Designing a nanobody against a rhodanese domain protein

The binder covers a surface made mostly of loops, with helix edges and a little strand, where acidic and hydrophobic side chains lie among exposed backbone groups. The target is a rhodanese domain-containing protein from Propionigenium maris, and the binder is a nanobody. Every structure and outcome here is computed, and nothing has been measured.

Target sequence: MELTKYSDIIEKQEDKFDVEKEEALRLITDPNVVVLDVRTPEEIAEVPSLVEDPLNINYYDEDFESKIEELNREGEYLVVCRSGNRSMRTCFMMEAKGFKKLYNLKDGMDGCNA

Starting nanobody: QVQLQESGGGLVQAGGSLRLSCAASGRTGGINTMGWFRQAPGKEREFVTAISWTDGGTNYADSVKGRFTISRDNAKNTAYLQMNSLKPEDTAVYYCAGSYFALTSKEDKYQYWGQGTQVTVSS

Structure prediction before any mutation:
């Protein structure tokens, strides 16, 4: 469970999956890319996702991890949240579970609307 | 933005056969399971069968085992339901459903739904 040093691992891996708004917008033109929005339904109602019909799995749900485990490991996922933190953590969790094609929207939906 | 289109419904005599198709289009990447549900008049919608898009595993409701067969053609993004030995009790609107999740019979795990196709089995 414990890492050698938390700060070393977070610093080394923090931006590993990051893509900027422009690249994210290019990614979603590919119908094989799944937009995985880990915000609450209320957040999505207030600020729409990058696509009209995202896959929404609420990060705070008790079954969040088990829902992620049911996804296709071979899929290509652009993970988004409000500020980029929940989605970054989700990308690292998914990588640990064998997912291979992962992108994090840097700065989340807040950055896209700034 | 996944659209599911059923076809192949119709009227058939008891003991007969029908083959339903469900074609998926749009943003179909990531779909992991395709399933069939049905709703008879005056009843709740119920699970019929599903197939895993990744490994071909299947699940069948007890009422259709041995009579119905689900199959897939991943290249065409299409699932098929072969219905044999049809009974009047099989009369229903049949809905195709798609899920990002692994094989499941739970209706609330399916994100995309077709508009349904009527199957009527006369006695």
């Amino acid at each position: 469970m414990e890492l050698t040093k938390y700060s070393d691992i977070i610093e080394k891996q923090e931006d590993k999956f990051d893509v900027e708004k422009e690249e994210a917008l290019r990614l979603i033109t590919d119908p094989n890319v799944v937009v995985l929005d880990v915000r609450t339904p209320e957040e999505i109602a207030e600020v729409p996702s990058l696509v009209e019909d995202p896959l929404n799995i609420n990060y705070y749900d008790e079954d969040f991890e088990s829902k992620i485990e049911e996804l296709n490991r071979e899929g290509e996922y652009l993970v988004v949240c409000r500020s980029g933190n929940r989605s970054m953590r989700t990308c690292f969790m998914m990588e640990a579970k064998g997912f291979k094609k992962l992108y994090n929207l840097k700065d989340g939906m807040d950055g896209c609307n700034a | 933005q996944v659209q599911l289109q059923e076809s192949g419904g119709g009227l058939v005599q008891a003991g007969g056969s029908l083959r339903l198709s469900c074609a998926a289009s749009g943003r179909t990447g990531g779909i992991n399971t395709m399933g069939w549900f049905r709703q008879a008049p005056g009843k709740e919608r119920e699970f019929v069968t599903a197939i895993s898009w990744t490994d071909g595993g299947t699940n069948y409701a007890d009422s259709v085992k041995g009579r119905f067969t689900i199959s897939r053609d991943n290249a065409k993004n299409t699932a098929y339901l072969q219905m044999n030995s049809l009974k009047p009790e099989d009369t229903a609107v049949y809905y195709c459903a798609g899920s990002y999740f692994a094989l499941t019979s739970k209706e609330d795990k399916y994100q995309y739904w077709g508009q349904g196709t009527q199957v009527t089995v006369s006695s």

Numbering is sequential along each chain, not by an antibody scheme. All changes are in the binder, and target residues are marked as such. Each mutant is built from and compared with the running best, initially the starting nanobody.

1. Q: Is G26->I + N32->T expected to increase affinity for the target? A: No; a large decrease is expected. In CDR1, G26 grazes target P31, while N32 hydrogen-bonds to the target E70 backbone and rests against target N72. The mutant has no reliable pose, so contacts cannot show which change matters.

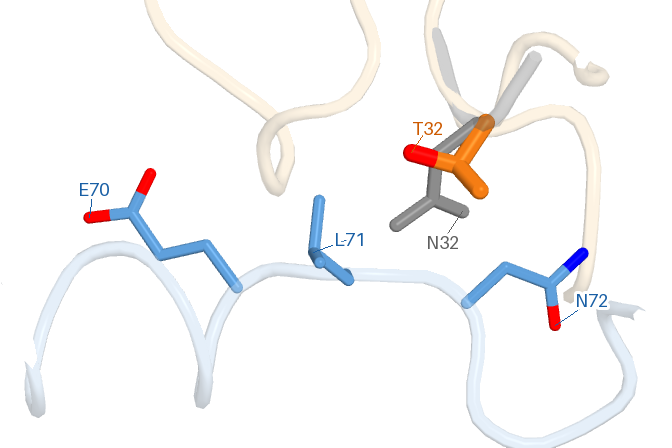
N32->T beside target E70, L71 and N72, laid onto the earlier pose, with the old side chain gray, the new one orange and target residues blue. Here and below, any dashes link polar atoms that lie close in one sampled model; the discussion ignores those that don't recur across predictions.

2. Q: Does F101->K + K109->I leave the target bound more firmly? A: No, far less firmly, by prediction. In CDR3, F101 lies against target I57, K67, E70 and L71, and K109 forms a salt bridge with target E70. No dependable pose emerges. Putting charge on a partly hydrophobic patch while removing the bridging charge plausibly hurts twice.

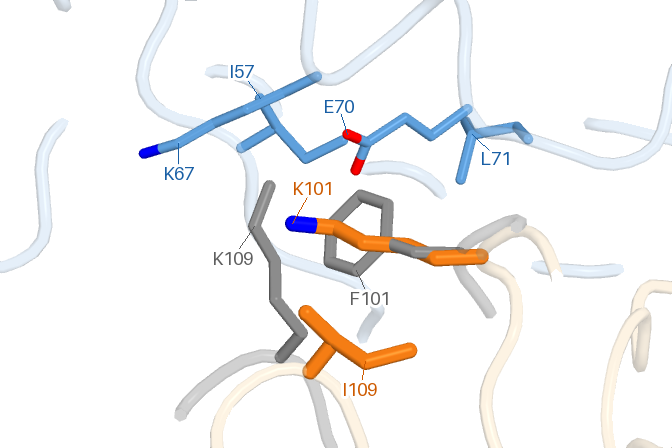
F101->K + K109->I with target I57, K67, E70 and L71.

3. Q: How does G29->P + F101->V affect complex formation? A: It is predicted to be strongly disfavoured, with no trustworthy pose. G29 in CDR1 makes a backbone hydrogen bond with target P31. Proline lacks an amide hydrogen and restricts the loop, while valine probably cannot span the patch F101 covers.

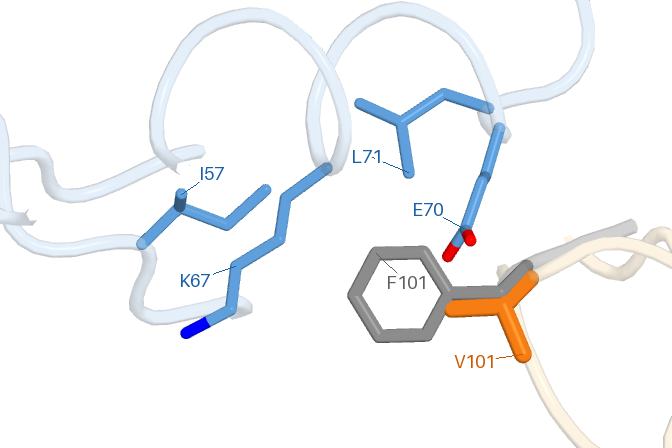
F101->V with target I57, K67, E70 and L71.

4. Q: Is S52->N + K109->R a gain-of-affinity pair? A: No, predicted affinity falls. Neither residue at CDR2 position 52 steadily touches the target. R109 keeps the salt bridge to target E70 but lies against the like-charged target K67. F101 gains contact with target L55, while N32 loses its hydrogen bond to target E70 and A102 its packing there. The cause remains unclear.

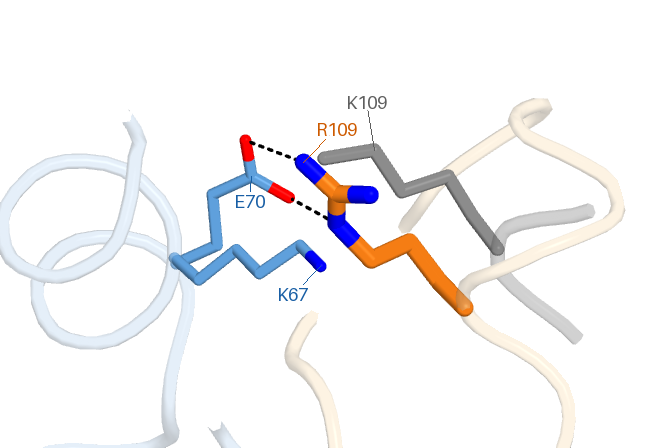
K109->R with target K67 and E70.

5. Q: Is A102->N + Y112->F expected to increase affinity? A: Yes, an increase is expected, and this becomes the running best. In CDR3, N102 keeps alanine's backbone bond to target E70 and adds hydrogen bonds to the backbone of target E70 and L71, a natural job for an amide. F112 still lies against target D53 without tyrosine's hydrogen bond, while V2 and Y100 gain bonds to that residue. F101 reaches target L55, though N32 loses its bond to target E70. The new bonds plausibly outweigh the losses, but neither change is tested alone.

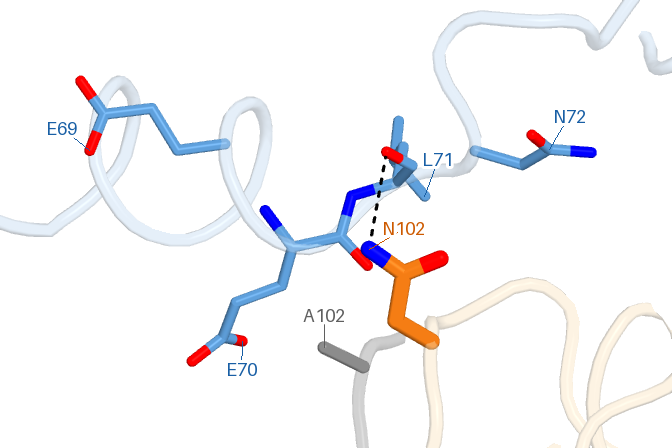
A102->N with target E69, E70, L71 and N72.

6. Q: Does G26->M + N32->H hold the target more firmly? A: No, much less firmly in the prediction. M26 gains contact with target P31, and H32 adds a bond to the target E70 backbone. However, the pose shifts: R27 loses its bonds to the backbone of target I28 and V33, and V2 its bond to target D53. The local gains seem not to repay this.

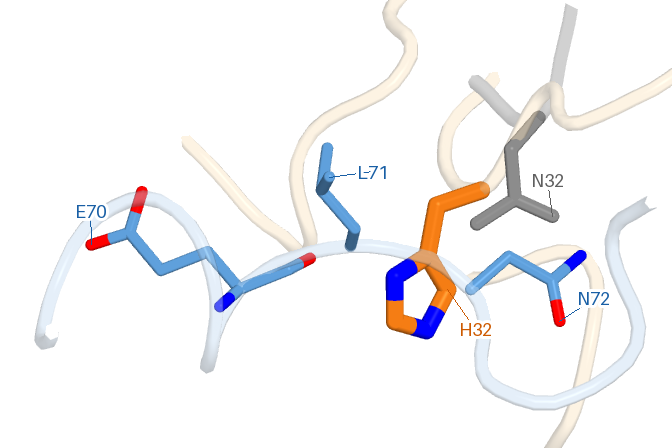
N32->H with target E70, L71 and N72.

7. Q: What does G26->P + K109->A do to complex formation? A: It is predicted to be strongly disfavoured. P26 meets target P31, but A109 gives up the salt bridge to target E70. The pose shifts, and the same R27 and V2 bonds vanish as in mutant 6. Since both mutants replace G26, the loop may need glycine's small size or flexibility.

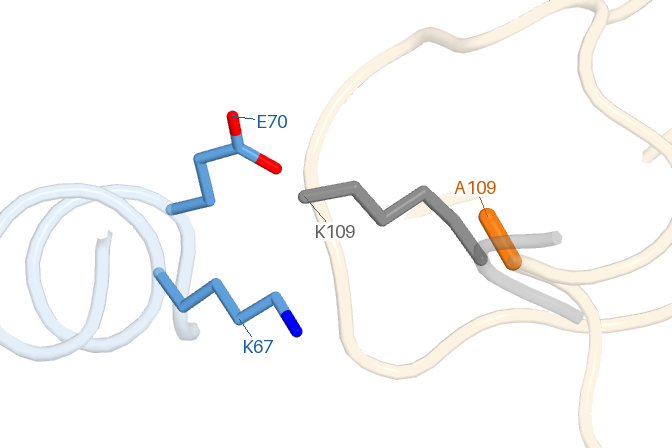
K109->A with target K67 and E70.

8. Q: Does R27->W + N32->T bring a gain in affinity? A: No, modelled affinity drops. In CDR1, tryptophan lies against target T29, D30 and P31 but lacks arginine's bonds to the backbone of target I28 and V33. T32 still touches target N72, while V2 and Y100 lose their bonds to target D53. Packing appears a poor substitute for those hydrogen bonds.

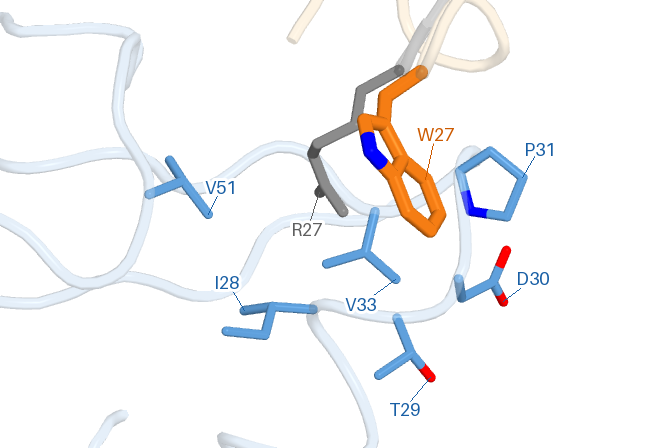
R27->W with target I28, T29, D30, P31 and V33.

9. Q: Is R27->K + F101->L expected to raise affinity? A: No; a large decrease is expected, and the pose is uncertain. Lysine keeps the charge but has fewer donor groups for the target backbone. Leucine stays hydrophobic but lacks the flat ring that lies over target L55, I57 and L71. Either could contribute.

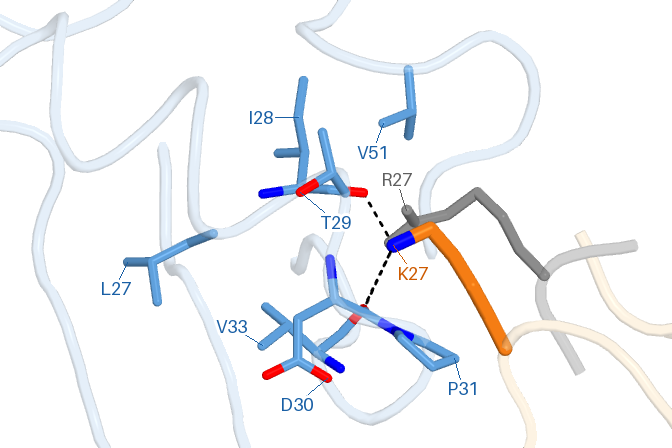
R27->K with target I28, D30, P31 and V33.

10. Q: Does R27->H + Y100->F leave the target bound more firmly? A: No, less firmly, as modelled. H27 touches target T29 and P31 without making arginine's backbone bonds. In CDR3, F100 keeps tyrosine's packing on target V34 and L55 but has no hydroxyl for the target D53 backbone. Both changes remove hydrogen bonds, which probably explains the decline.

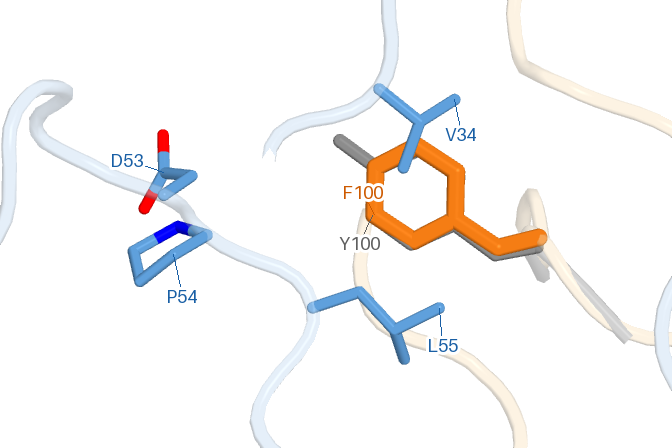
Y100->F with target V34, D53, P54 and L55.

11. Q: What is the effect of Y100->H + F101->M on complex formation? A: It is predicted to be strongly disfavoured. H100 keeps target L55 but loses target V34 and D53. M101 touches only target E70, and N102 loses its bond to target L71. The hydrophobic centre of the interface seems to be left poorly covered.

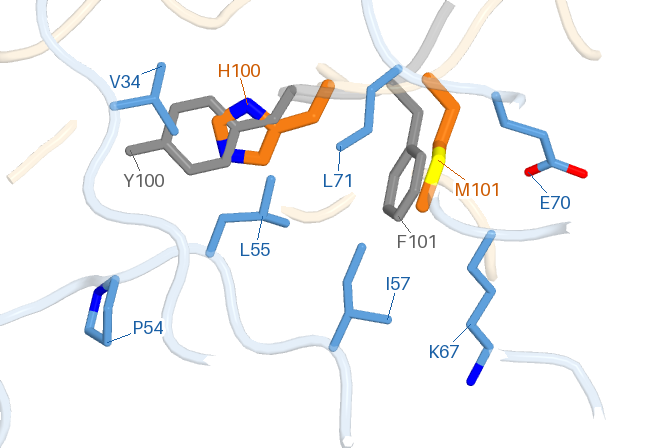
Y100->H + F101->M with target V34, L55, I57, E70 and L71.

12. Q: Is Y100->F + F101->H a gain-of-affinity pair? A: No, predicted affinity falls sharply. F100 again loses the bond to target D53, H101 retains only target L71, and N102 loses its bond to that residue. Mutant 10 shares Y100->F and suffers less, hinting that histidine is too small or polar at 101.

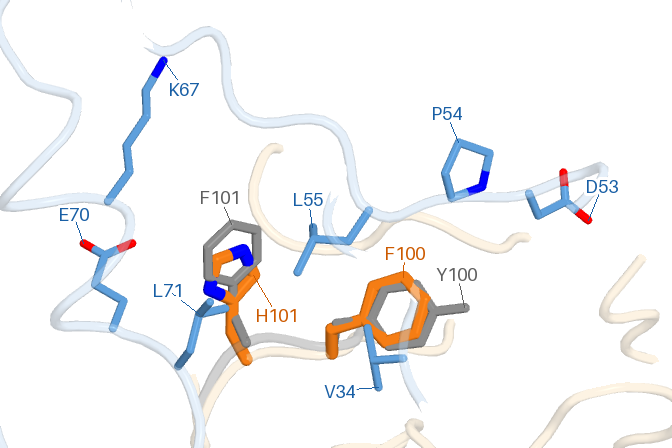
Y100->F + F101->H with target V34, D53, L55, E70 and L71.

13. Q: Is F101->N + K109->Y expected to increase affinity? A: No; a large decrease is expected. N101 bonds to the target E70 backbone but abandons target L55, I57, K67 and L71. Y109 touches target E70 without a salt bridge. The new hydrogen bond apparently cannot replace hydrophobic cover and charge pairing.

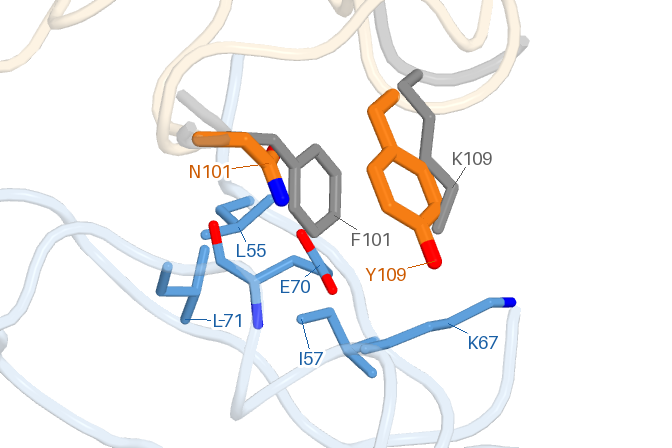
F101->N + K109->Y with target L55, I57, K67, E70 and L71.

14. Q: Does N32->G + F101->W hold the target more firmly? A: No, far less firmly, by prediction. Glycine removes the side chain that meets target N72, and tryptophan may be too bulky for the patch under F101. Without a credible pose, both explanations are tentative.

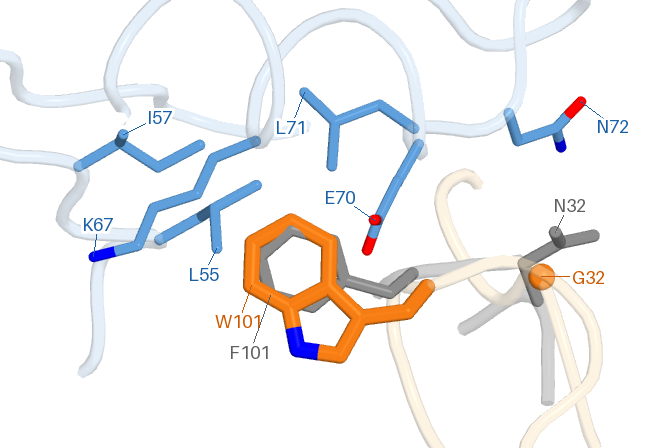
N32->G + F101->W with target L55, I57, E70, L71 and N72.

15. Q: How does R27->V + F112->K affect complex formation? A: It is predicted to be strongly disfavoured. V27 only brushes target P31, and its side chain cannot hydrogen-bond. K112 replaces ring packing with a salt bridge to target D53, yet V2 and Y100 lose their bonds there, as does N102 at target L71. The salt bridge seems insufficient compensation.

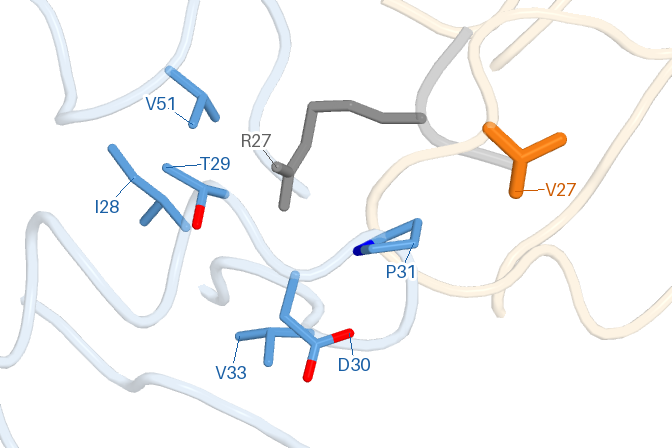
R27->V with target I28, D30, P31 and V33.

16. Q: Does F101->Y + K109->R bring a gain in affinity? A: Yes, predicted affinity improves, and this becomes the running best. Y101 keeps the ring's contacts with target L55, I57, K67, E70 and L71. R109 keeps the salt bridge to target E70 and touches target K67 despite their like charges. R27 regains contact with target P31, and Q111 bonds to the target P54 backbone. K109->R also appears in the lower-ranked mutant 4, so its own contribution is uncertain.

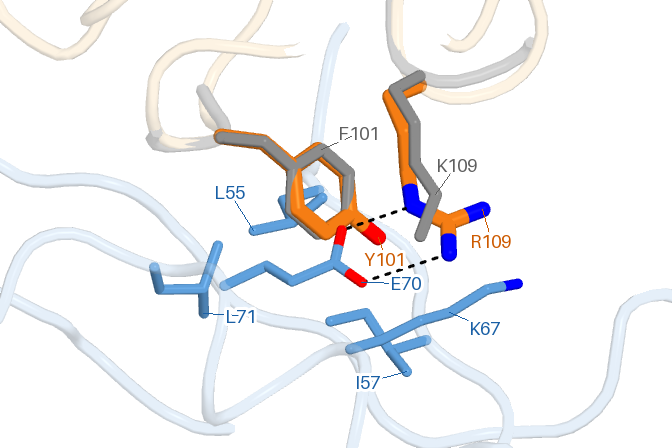
F101->Y + K109->R with target L55, I57, K67, E70 and L71.

17. Q: Is G29->D + T54->L expected to raise affinity? A: No; a large decrease is expected. D29 touches target P31 and target N32 but loses glycine's backbone bond to the former. In CDR2, L54 sits against target N72, which threonine only skims, and Q111 loses its bond to target P54. As in mutant 3, replacing glycine may disturb the loop's backbone fit.

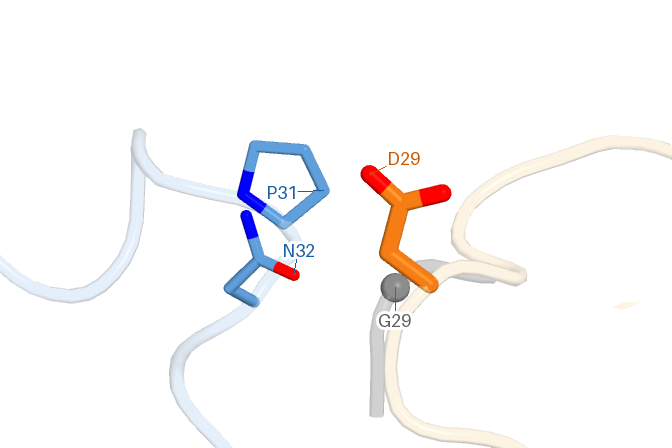
G29->D with target P31 and N32.

18. Q: Does Y101->I + N102->D leave the target bound more firmly? A: No, much less firmly in the prediction, with no reliable pose. Isoleucine removes the ring. N102 bonds to the backbone of target E70, L71 and N72, whereas aspartate's side chain cannot donate hydrogen bonds and would bring negative charge near target E70. Both are plausible costs.

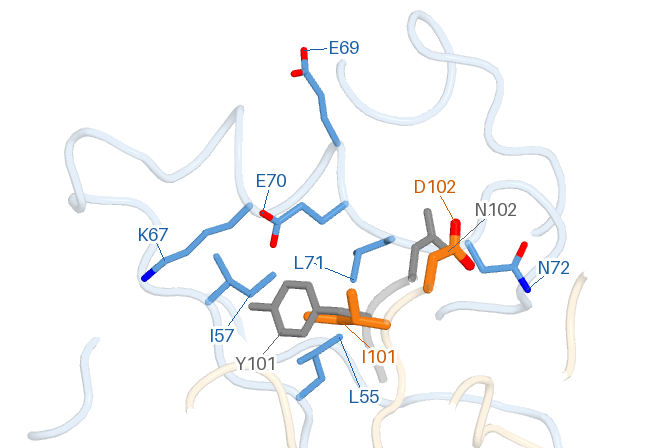
Y101->I + N102->D with target L55, I57, E70, L71 and N72.

19. Q: What does R27->K + F112->L do to complex formation? A: It is predicted to be disfavoured. K27 keeps the bonds to the backbone of target I28 and V33 but loses arginine's bond to target D30. L112 scarcely reaches target D53, and Y100 loses its bond there. The decline is milder than in mutant 9, suggesting that F101->L is the costlier change in that pair, although the backgrounds differ.

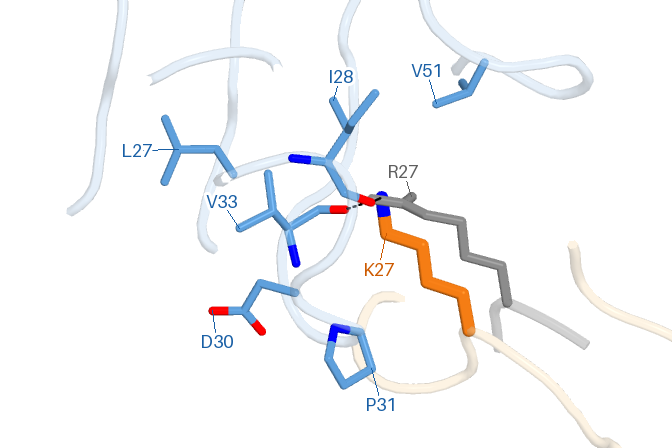
R27->K with target I28, D30, P31 and V33.

The overall best is mutant 16, carrying F101->Y + A102->N + K109->R + Y112->F. It is predicted to bind far better than the starting nanobody, with a confidently modelled interface.

Final nanobody: QVQLQESGGGLVQAGGSLRLSCAASGRTGGINTMGWFRQAPGKEREFVTAISWTDGGTNYADSVKGRFTISRDNAKNTAYLQMNSLKPEDTAVYYCAGSYYNLTSKEDRYQFWGQGTQVTVSS

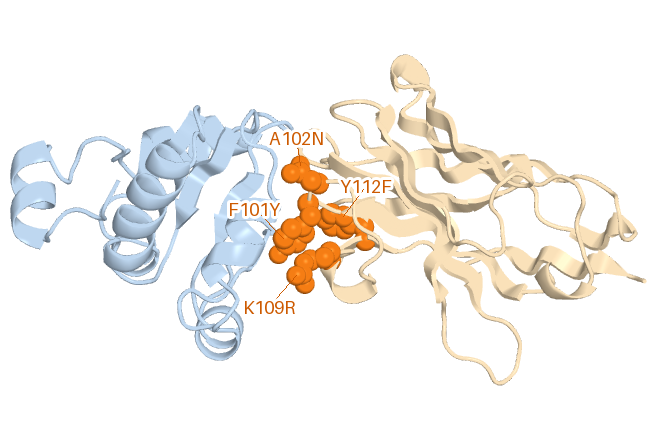
The whole final complex, with the target pale blue, the binder pale orange and side chains that differ from the start as orange spheres.

What does this target want? Changes always come in pairs here, so preferences at single positions are inferred. In CDR3, the predictions favor phenylalanine or tyrosine at 101, over target L55, I57 and L71, and tyrosine at 100, covering target V34 and L55 while bonding to the target D53 backbone. They favor asparagine at 102 for the backbone of target E70 to N72, a positive side chain at 109 for target E70, and an aromatic ring at 112 against target D53. In CDR1, they favor arginine at 27 for the backbone of target I28, D30 and V33, with glycine kept at 26 and 29. They argue against aliphatic, small polar, charged or oversized residues at 101, an acid at 102, and extra packing bought at the cost of hydrogen bonds to the target's backbone.